The binder covers a largely hydrophobic surface on a carbohydrate kinase family protein from the TACK group of archaea: a few strands and the loops that follow them, with helices at the edges. The binder is a 69-residue miniprotein that meets this surface with its first and third helices. All structures and effects here are computer predictions, with no experimental confirmation.

Target: MSERIIFIGHTSIDKVKNIYGEREQPGGAALYSSIAAKTLYDNVGLISAIGKDYKYKHIFNIFKNKIIKEVRVPSTYFEIYYDEKWNAKYTKARIGAGRYVKAEIIPTHWMTRKNVFHISPMTPSKVERIIDRIRKYTPKSMISVNSWSGYMKDGKQRKHLMNIMKKVDLMVLNETEAKLLAKTDSLTQAMNLLKCKMLVVTLGSLGALIKMNDEIMMVPALTSMELKIMDTTGAGDSWCGAFLAAYKLTGEIAKAIITASLIATIKCTGWGFEELIKLRFQSADDVVKHILKIKERDKQKRLTEYFKRAI

Starting binder: SKEKLRELIKEQLRKVAEVKGLNYDDLFNRVKDFHNYIVDNSDELSEIEIVFYQQKLFDMALQYHKEQQ

Predicted structure:
Amino acid sequence: MSERIIFIGHTSIDKVKNIYGEREQPGGAALYSSIAAKTLYDNVGLISAIGKDYKYKHIFNIFKNKIIKEVRVPSTYFEIYYDEKWNAKYTKARIGAGRYVKAEIIPTHWMTRKNVFHISPMTPSKVERIIDRIRKYTPKSMISVNSWSGYMKDGKQRKHLMNIMKKVDLMVLNETEAKLLAKTDSLTQAMNLLKCKMLVVTLGSLGALIKMNDEIMMVPALTSMELKIMDTTGAGDSWCGAFLAAYKLTGEIAKAIITASLIATIKCTGWGFEELIKLRFQSADDVVKHILKIKERDKQKRLTEYFKRAI
Amino acid sequence: SKEKLRELIKEQLRKVAEVKGLNYDDLFNRVKDFHNYIVDNSDELSEIEIVFYQQKLFDMALQYHKEQQ
């Protein structure tokens, strides 16, 4: 049987406010990552937790392999505000049921060398314990992590993140996170100080930097990725899921980065993961074709809205 | 557009220079002819081909840095 890609982390109820309005929607870093991976790779697993108040359970039906612990406390909940430049501010954060996503809920028969694990942002001390358990049962499985700037401002949790980097195969950060984690305003210093088997630093529309074997290279983004942004919630998490799926399919890091950037872009053209949840691609070329369709659709919408205002 | 592509590639080169601690003008001057080739021929290239040539341009810039060490 082909390998599973297993995503571990939060599933949430999000209240998102941006320049287009506000809405309540399903979210959570592990849900975004797993749905993004599912667009390219069928054998995706999800390990998470919800409260009795979770009203989006139907979403989990897309996963054949899942452990969704239902607990008596409320679900993980985030209120997220975006300004006109898409800078995020978390105005409320309740971890709730997410506290129950821990090492003990991972079935031991899933901890095998055939499986890839991605651990989404959670308290770094807990993430480190999950990594240690996986390494105990299957020392050579690929483990991937991403994180969140909030954990990098707490000295204790930052130390756990630095330890995590030494224990995993892949760490994915954006430029701001790399600088915060390394305690520097210099990207040069951050790239030198951060030690991981593979470090990816995403640069938004410019592409991504990869550090592997002390060599740095840059993978550029496609120039035609100017699409209307509706909601950037989960873009980085979607990037991670898509990268792992594309790398599994192609064995090529540069292709995986390009594909991940495309999937993350598609995610951002609608609210939440609405633009991803039903998509299934056979190849990276199919993703490019889909992007071109969205681009033509958005061009027509902008022309229509322009003429409405002119009248 | 050719203008948007030209400025995007320059921004990407500035990021490369920043990451490697290099002088941007020196890097750009080494790859200037290839940069101009990519932009001038962009109407005849697919999106994937443009990315392929961009990667080659950045490899050239990074190789120049290695040769100066």

Mutations are always in the binder, and the residues they contact are always the target's.

Round 1 is L62R in helix 3, where the leucine only grazes I216 and M217. After L62R, the predicted affinity is about the same. The arginine skims those two and E215, so this position probably contributes little either way. The starting design remains the running best.

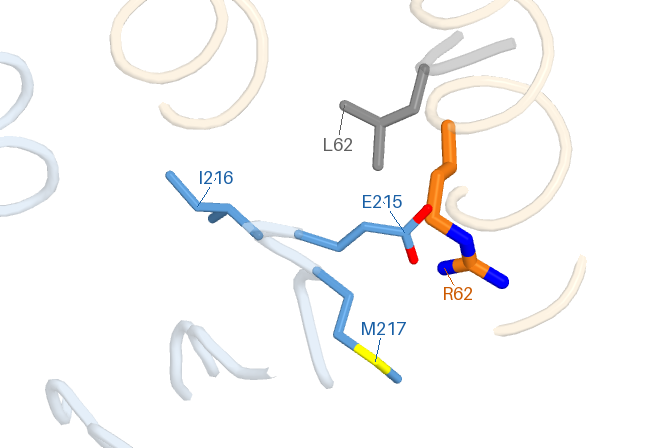
L62R near E215, I216 and M217, with the old side chain gray, the new one orange and target residues blue. Here and below, any dashes link polar atoms that lie close in one sampled model; some don't hold up in repeat predictions, and the text doesn't count them.

Round 2 combines L5Y, at a helix 1 leucine resting on T223, with G21D, at a loop glycine just within reach of T188. For this variant, predicted affinity falls. There is no reliable placement on the target, so I can't separate the added bulk from the added charge. Neither mutation is kept.

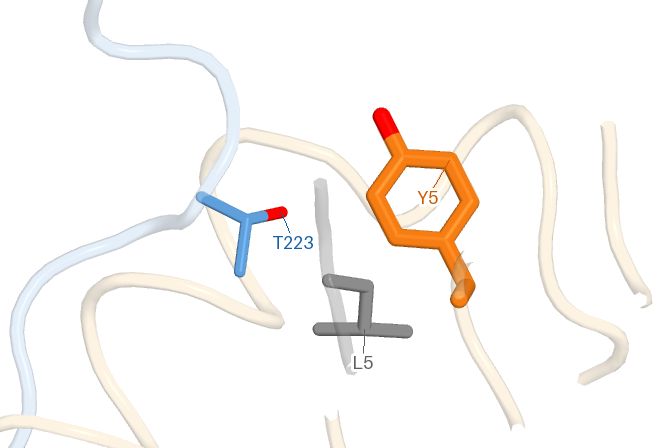
L5Y beside T223, with the variant overlaid on the earlier design's pose.

Round 3 tries E11Y and V16I in helix 1. The glutamate brushes L206, and the valine lies against M218. The model gives impaired binding. The complex is too uncertain to show which mutation is responsible, and the pair is dropped.

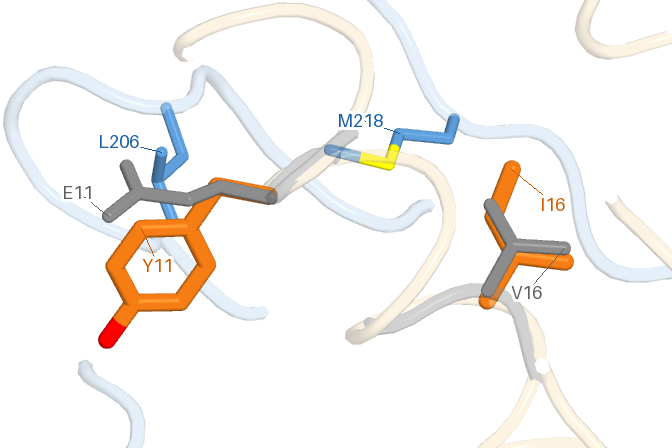
V16I and E11Y with target residues L206 and M218.

Round 4 pairs Q12M with I50V. The glutamine hydrogen-bonds to the L206 backbone and packs against L206 and M218, while the isoleucine, in helix 3, hardly reaches T223. In a word, the prediction is worse. No dependable pose emerges. Methionine cannot replace the amide's hydrogen bond, which may matter, though I50V could contribute too.

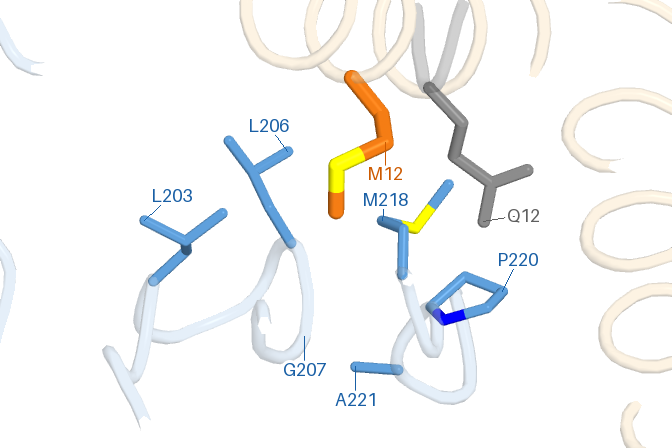
Q12M among target residues including L206, M218 and P220.

Round 5 makes L8H and V16I in helix 1, where the leucine sits on T223 and the valine on M218. After these mutations, the predicted affinity is much higher. H8 hydrogen-bonds to the S205 backbone and packs against S205, L206 and T223, while I16 stays on M218. Elsewhere, binder K20 gains packing and a backbone hydrogen bond with I216, though K15 leaves L203 and K66 loses its salt bridge to E215.

Histidine offers both a flat packing face and polar nitrogens, which plausibly suits a loop with exposed backbone. Neither mutation is tested alone, however, so they share the credit. Both carry forward as the new running best.

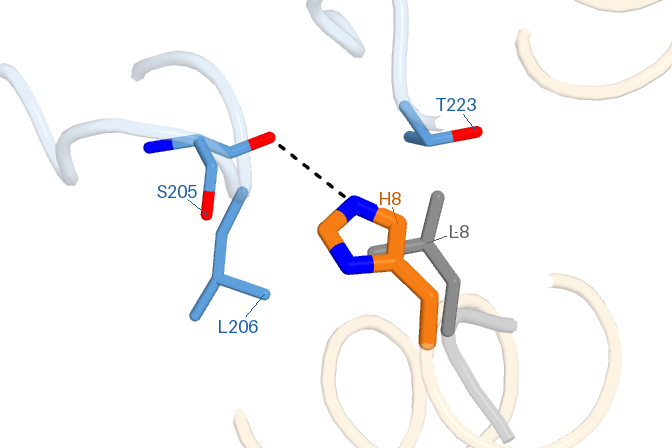
L8H with target residues S205, L206 and T223.

Round 6 tries L62R on this background, where the leucine now packs against M217. Predicted affinity stays about level. The arginine swaps that contact for a salt bridge with E215, apparently an even trade, and the running best is unchanged.

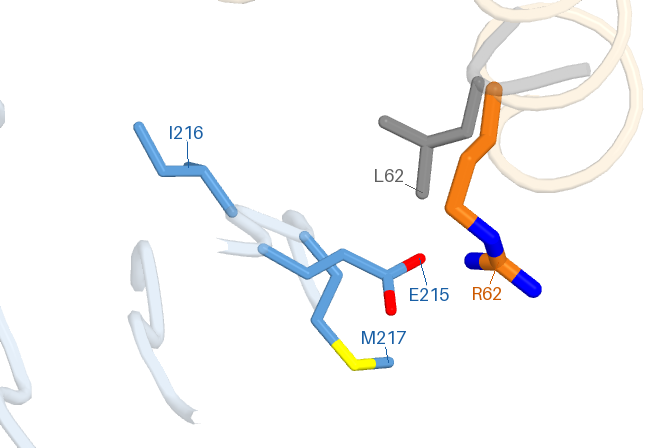
L62R alongside E215, I216 and M217.

Round 7 brings E18D and E47Q. E18, in helix 1, hydrogen-bonds to T188 through its backbone. E47, in helix 3, hydrogen-bonds to S224, packs on M225 and forms a salt bridge with K295. Modelled binding is severely impaired, with no trustworthy pose. Glutamine removes the charge facing K295, and aspartate is a poorer helix former than glutamate, so either could be at fault.

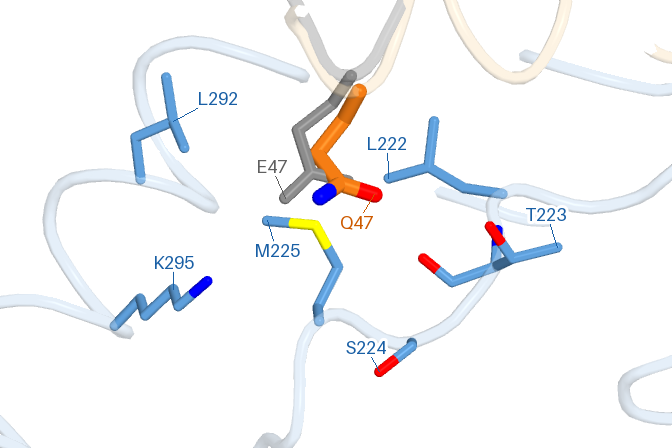
E47Q with target residues including S224, M225 and K295.

Round 8 combines K15H, at the helix 1 lysine paired with E175, and F58Y, at the helix 3 phenylalanine lying across M218, V219 and P220. I'd sum up the prediction as much worse. The model cannot settle on a binding mode. A shorter, mostly neutral histidine would probably lose the salt bridge, and tyrosine brings a hydroxyl to a greasy patch.

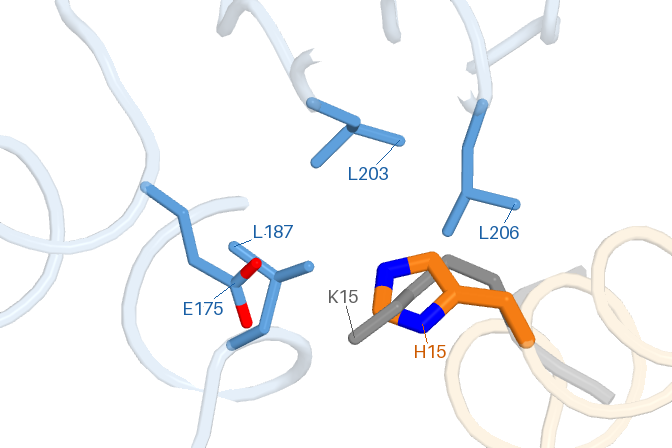
K15H near E175, L187, L203 and L206.

Round 9 tests E18M and E47D, at the glutamates contacting T188 and S224, M225 and K295, respectively. The predicted affinity afterward is far lower. Yet M18 keeps the backbone hydrogen bond, and D47 holds S224 and K295 while packing on L222 in place of M225. These small differences don't explain so large a drop.

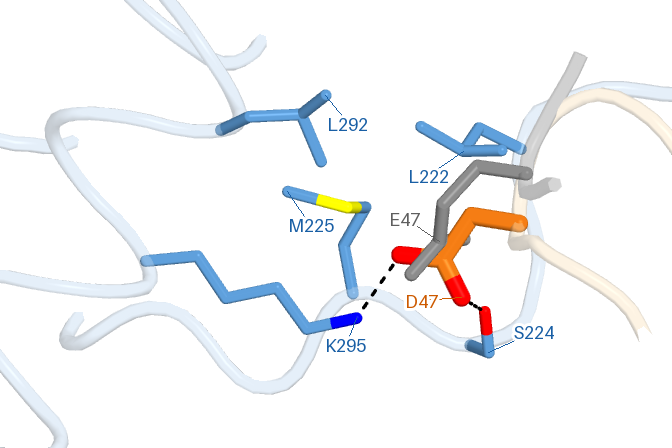
E47D with target residues including L222, S224 and K295.

Round 10 makes E11F and V19E in helix 1. The glutamate now rests on L206, and the valine sits against L187 and I216. For this variant, expected affinity falls steeply, and no convincing complex forms. Burying a carboxylate among hydrophobic side chains is costly, so I suspect V19E, although it isn't isolated.

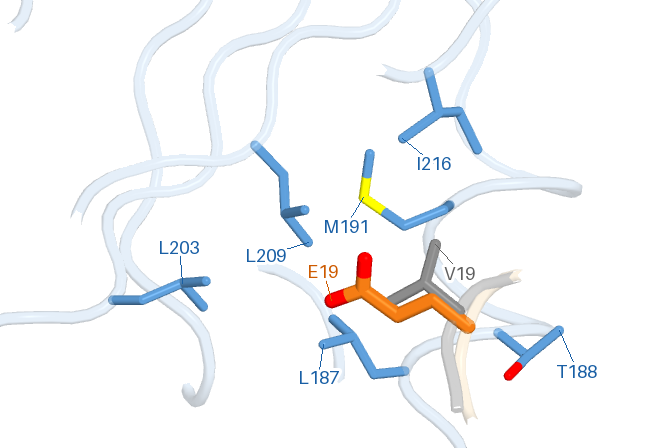
V19E near L187, L209 and I216, with the variant overlaid on the earlier design's pose.

Round 11 pairs E18K, at the backbone contact with T188, and F58Y, at the ring covering M218 through P220. The model returns badly impaired binding and an unreliable pose. Both variants containing F58Y fare poorly, which hints that the hydroxyl is unwelcome, but here the charge reversal could also be responsible.

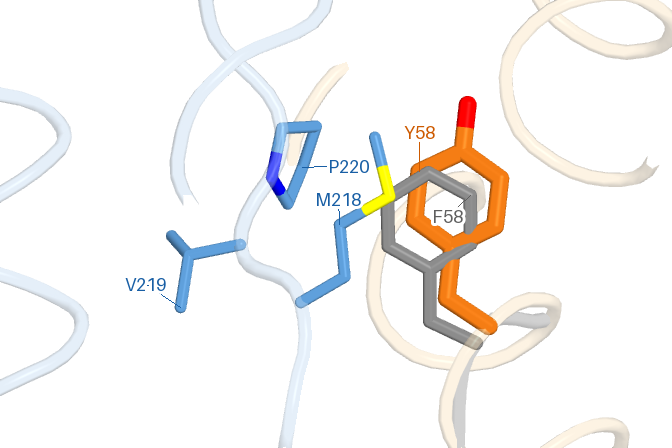
F58Y beside M218, V219 and P220, with the variant overlaid on the earlier design's pose.

Round 12 tries E18F and E47F, again at the glutamate by T188 and the one engaging S224, M225 and K295. My short verdict on the prediction is far worse. The placement is uncertain, but phenylalanine at 47 can make neither the salt bridge nor the side-chain hydrogen bond. Since round 9 keeps both and still suffers, their loss may be only part of the story.

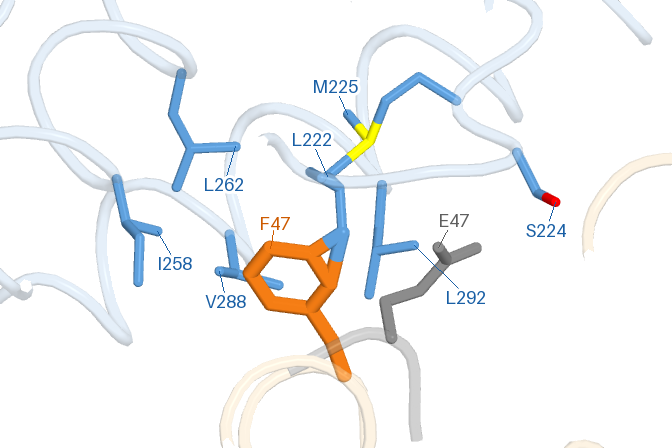
E47F among target residues including L222, S224, M225 and V288.

Round 13 is F58H alone, replacing the ring that spans M218, V219 and P220. After F58H, the predicted affinity is much lower. Histidine packs on M218 and gains a hydrogen bond to its backbone, but loses V219 and P220. Broad nonpolar coverage seems worth more here than an extra hydrogen bond, which also fits the tyrosine variants.

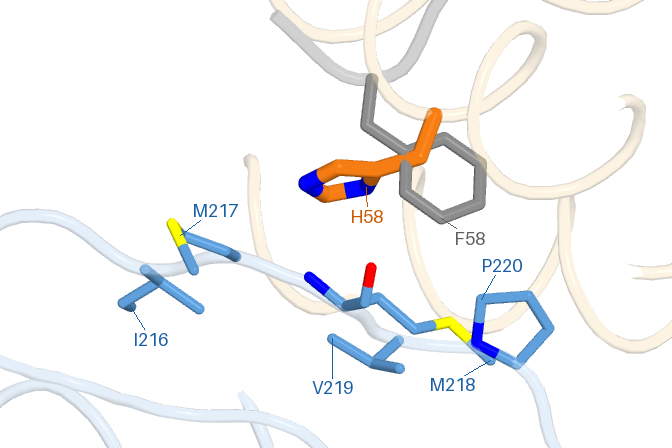
F58H against the target segment from I216 to P220.

Round 14 is Q55F in helix 3, where the glutamine hydrogen-bonds to the M218 backbone and touches P220. Computed affinity stays roughly level. The ring gives up the hydrogen bond but packs on V219, P220, A254 and I258, and the two effects probably cancel. The running best keeps its glutamine.

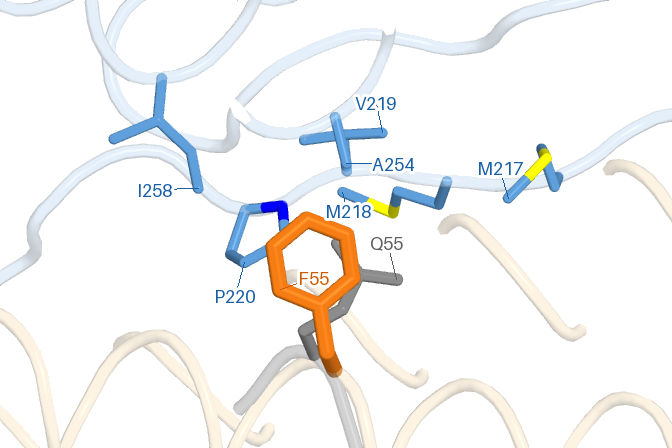
Q55F with target residues including V219, P220, A254 and I258.

Round 15 combines Q12T and E18Q. The glutamine bonds to the L206 backbone and packs on L206 and M218, and the glutamate's backbone bonds to T188. Modelled binding is strongly impaired. Q18 retains its bond, but T12 leaves L206 and lies on M218 and P220. The binder shifts: L62 gains M218, while H8 loses S205 and K20 loses its bond to I216. Threonine may be too short to anchor the helix, and round 4 likewise removes that amide, though both rounds include a second mutation.

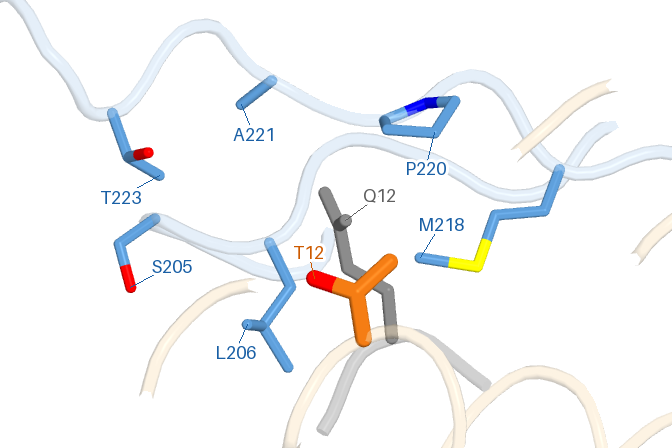
Q12T among target residues including L206, M218 and P220.

Round 16 is K20Y in helix 1, where the lysine packs against I216 and hydrogen-bonds to its backbone. Summed up, the prediction is much better. Tyrosine keeps both interactions, and binder K66 regains its salt bridge with E215. The contacts only partly explain the gain, but a rigid ring may cover I216 more effectively than a flexible, charged chain. K20Y joins the running best.

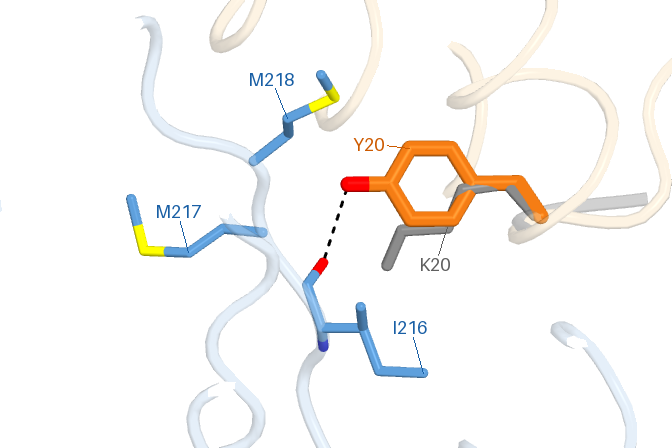
K20Y beside I216, M217 and M218.

Round 17 is V19Y, at the valine now nestled among L187, L209 and I216. After V19Y, the predicted affinity is far lower. Tyrosine keeps L187 and L209 but loses I216, and binder Q55 loses its hydrogen bond to M218. Together with V19E, this suggests a snug site suited to a small nonpolar side chain, so the valine stays.

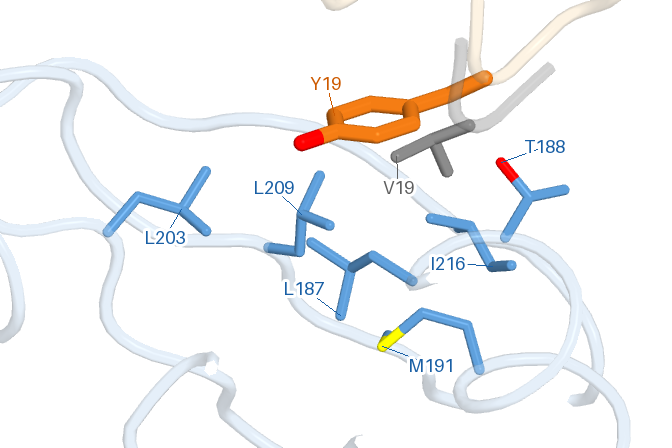
V19Y among target residues including L187, L209 and I216.

The best design overall is the one from round 16, carrying L8H, V16I and K20Y. It has a confidently modelled interface and is predicted to bind far better than the start.

Final binder: SKEKLREHIKEQLRKIAEVYGLNYDDLFNRVKDFHNYIVDNSDELSEIEIVFYQQKLFDMALQYHKEQQ

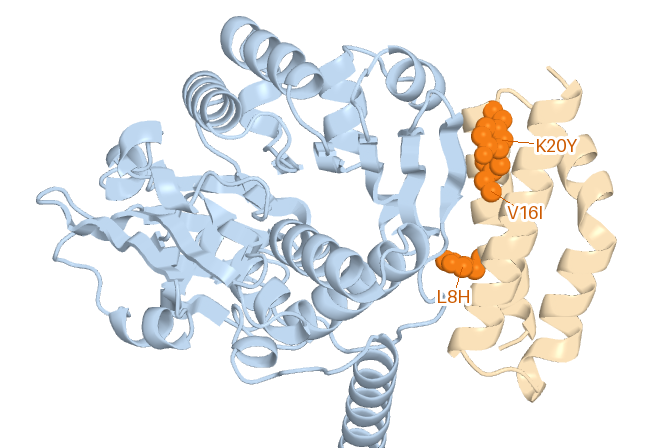
The final complex, with the target pale blue, the binder pale orange and the side chains that differ from the start shown as orange spheres.

For this target, the predictions favor a hydrophobic center bordered by hydrogen bonds to the target's backbone. On binder helix 1, that means histidine at 8 against the S205 loop together with isoleucine at 16 on M218, a compact valine at 19, and tyrosine at 20 on I216. On helix 3, it means phenylalanine at 58 across M218 to P220. Binder positions 55 and 62 look more forgiving, with little predicted change from Q55F or L62R.

I would also keep the binder's Q12 for the L206 backbone, K15 for E175, E47 for K295, and E18 by T188, although the evidence for these comes only from paired mutations. The clearest things to avoid are a bulky ring at 19 and a smaller, polar ring at 58. Less certainly, the predictions also argue against a charge at 19 and a hydroxyl at 58.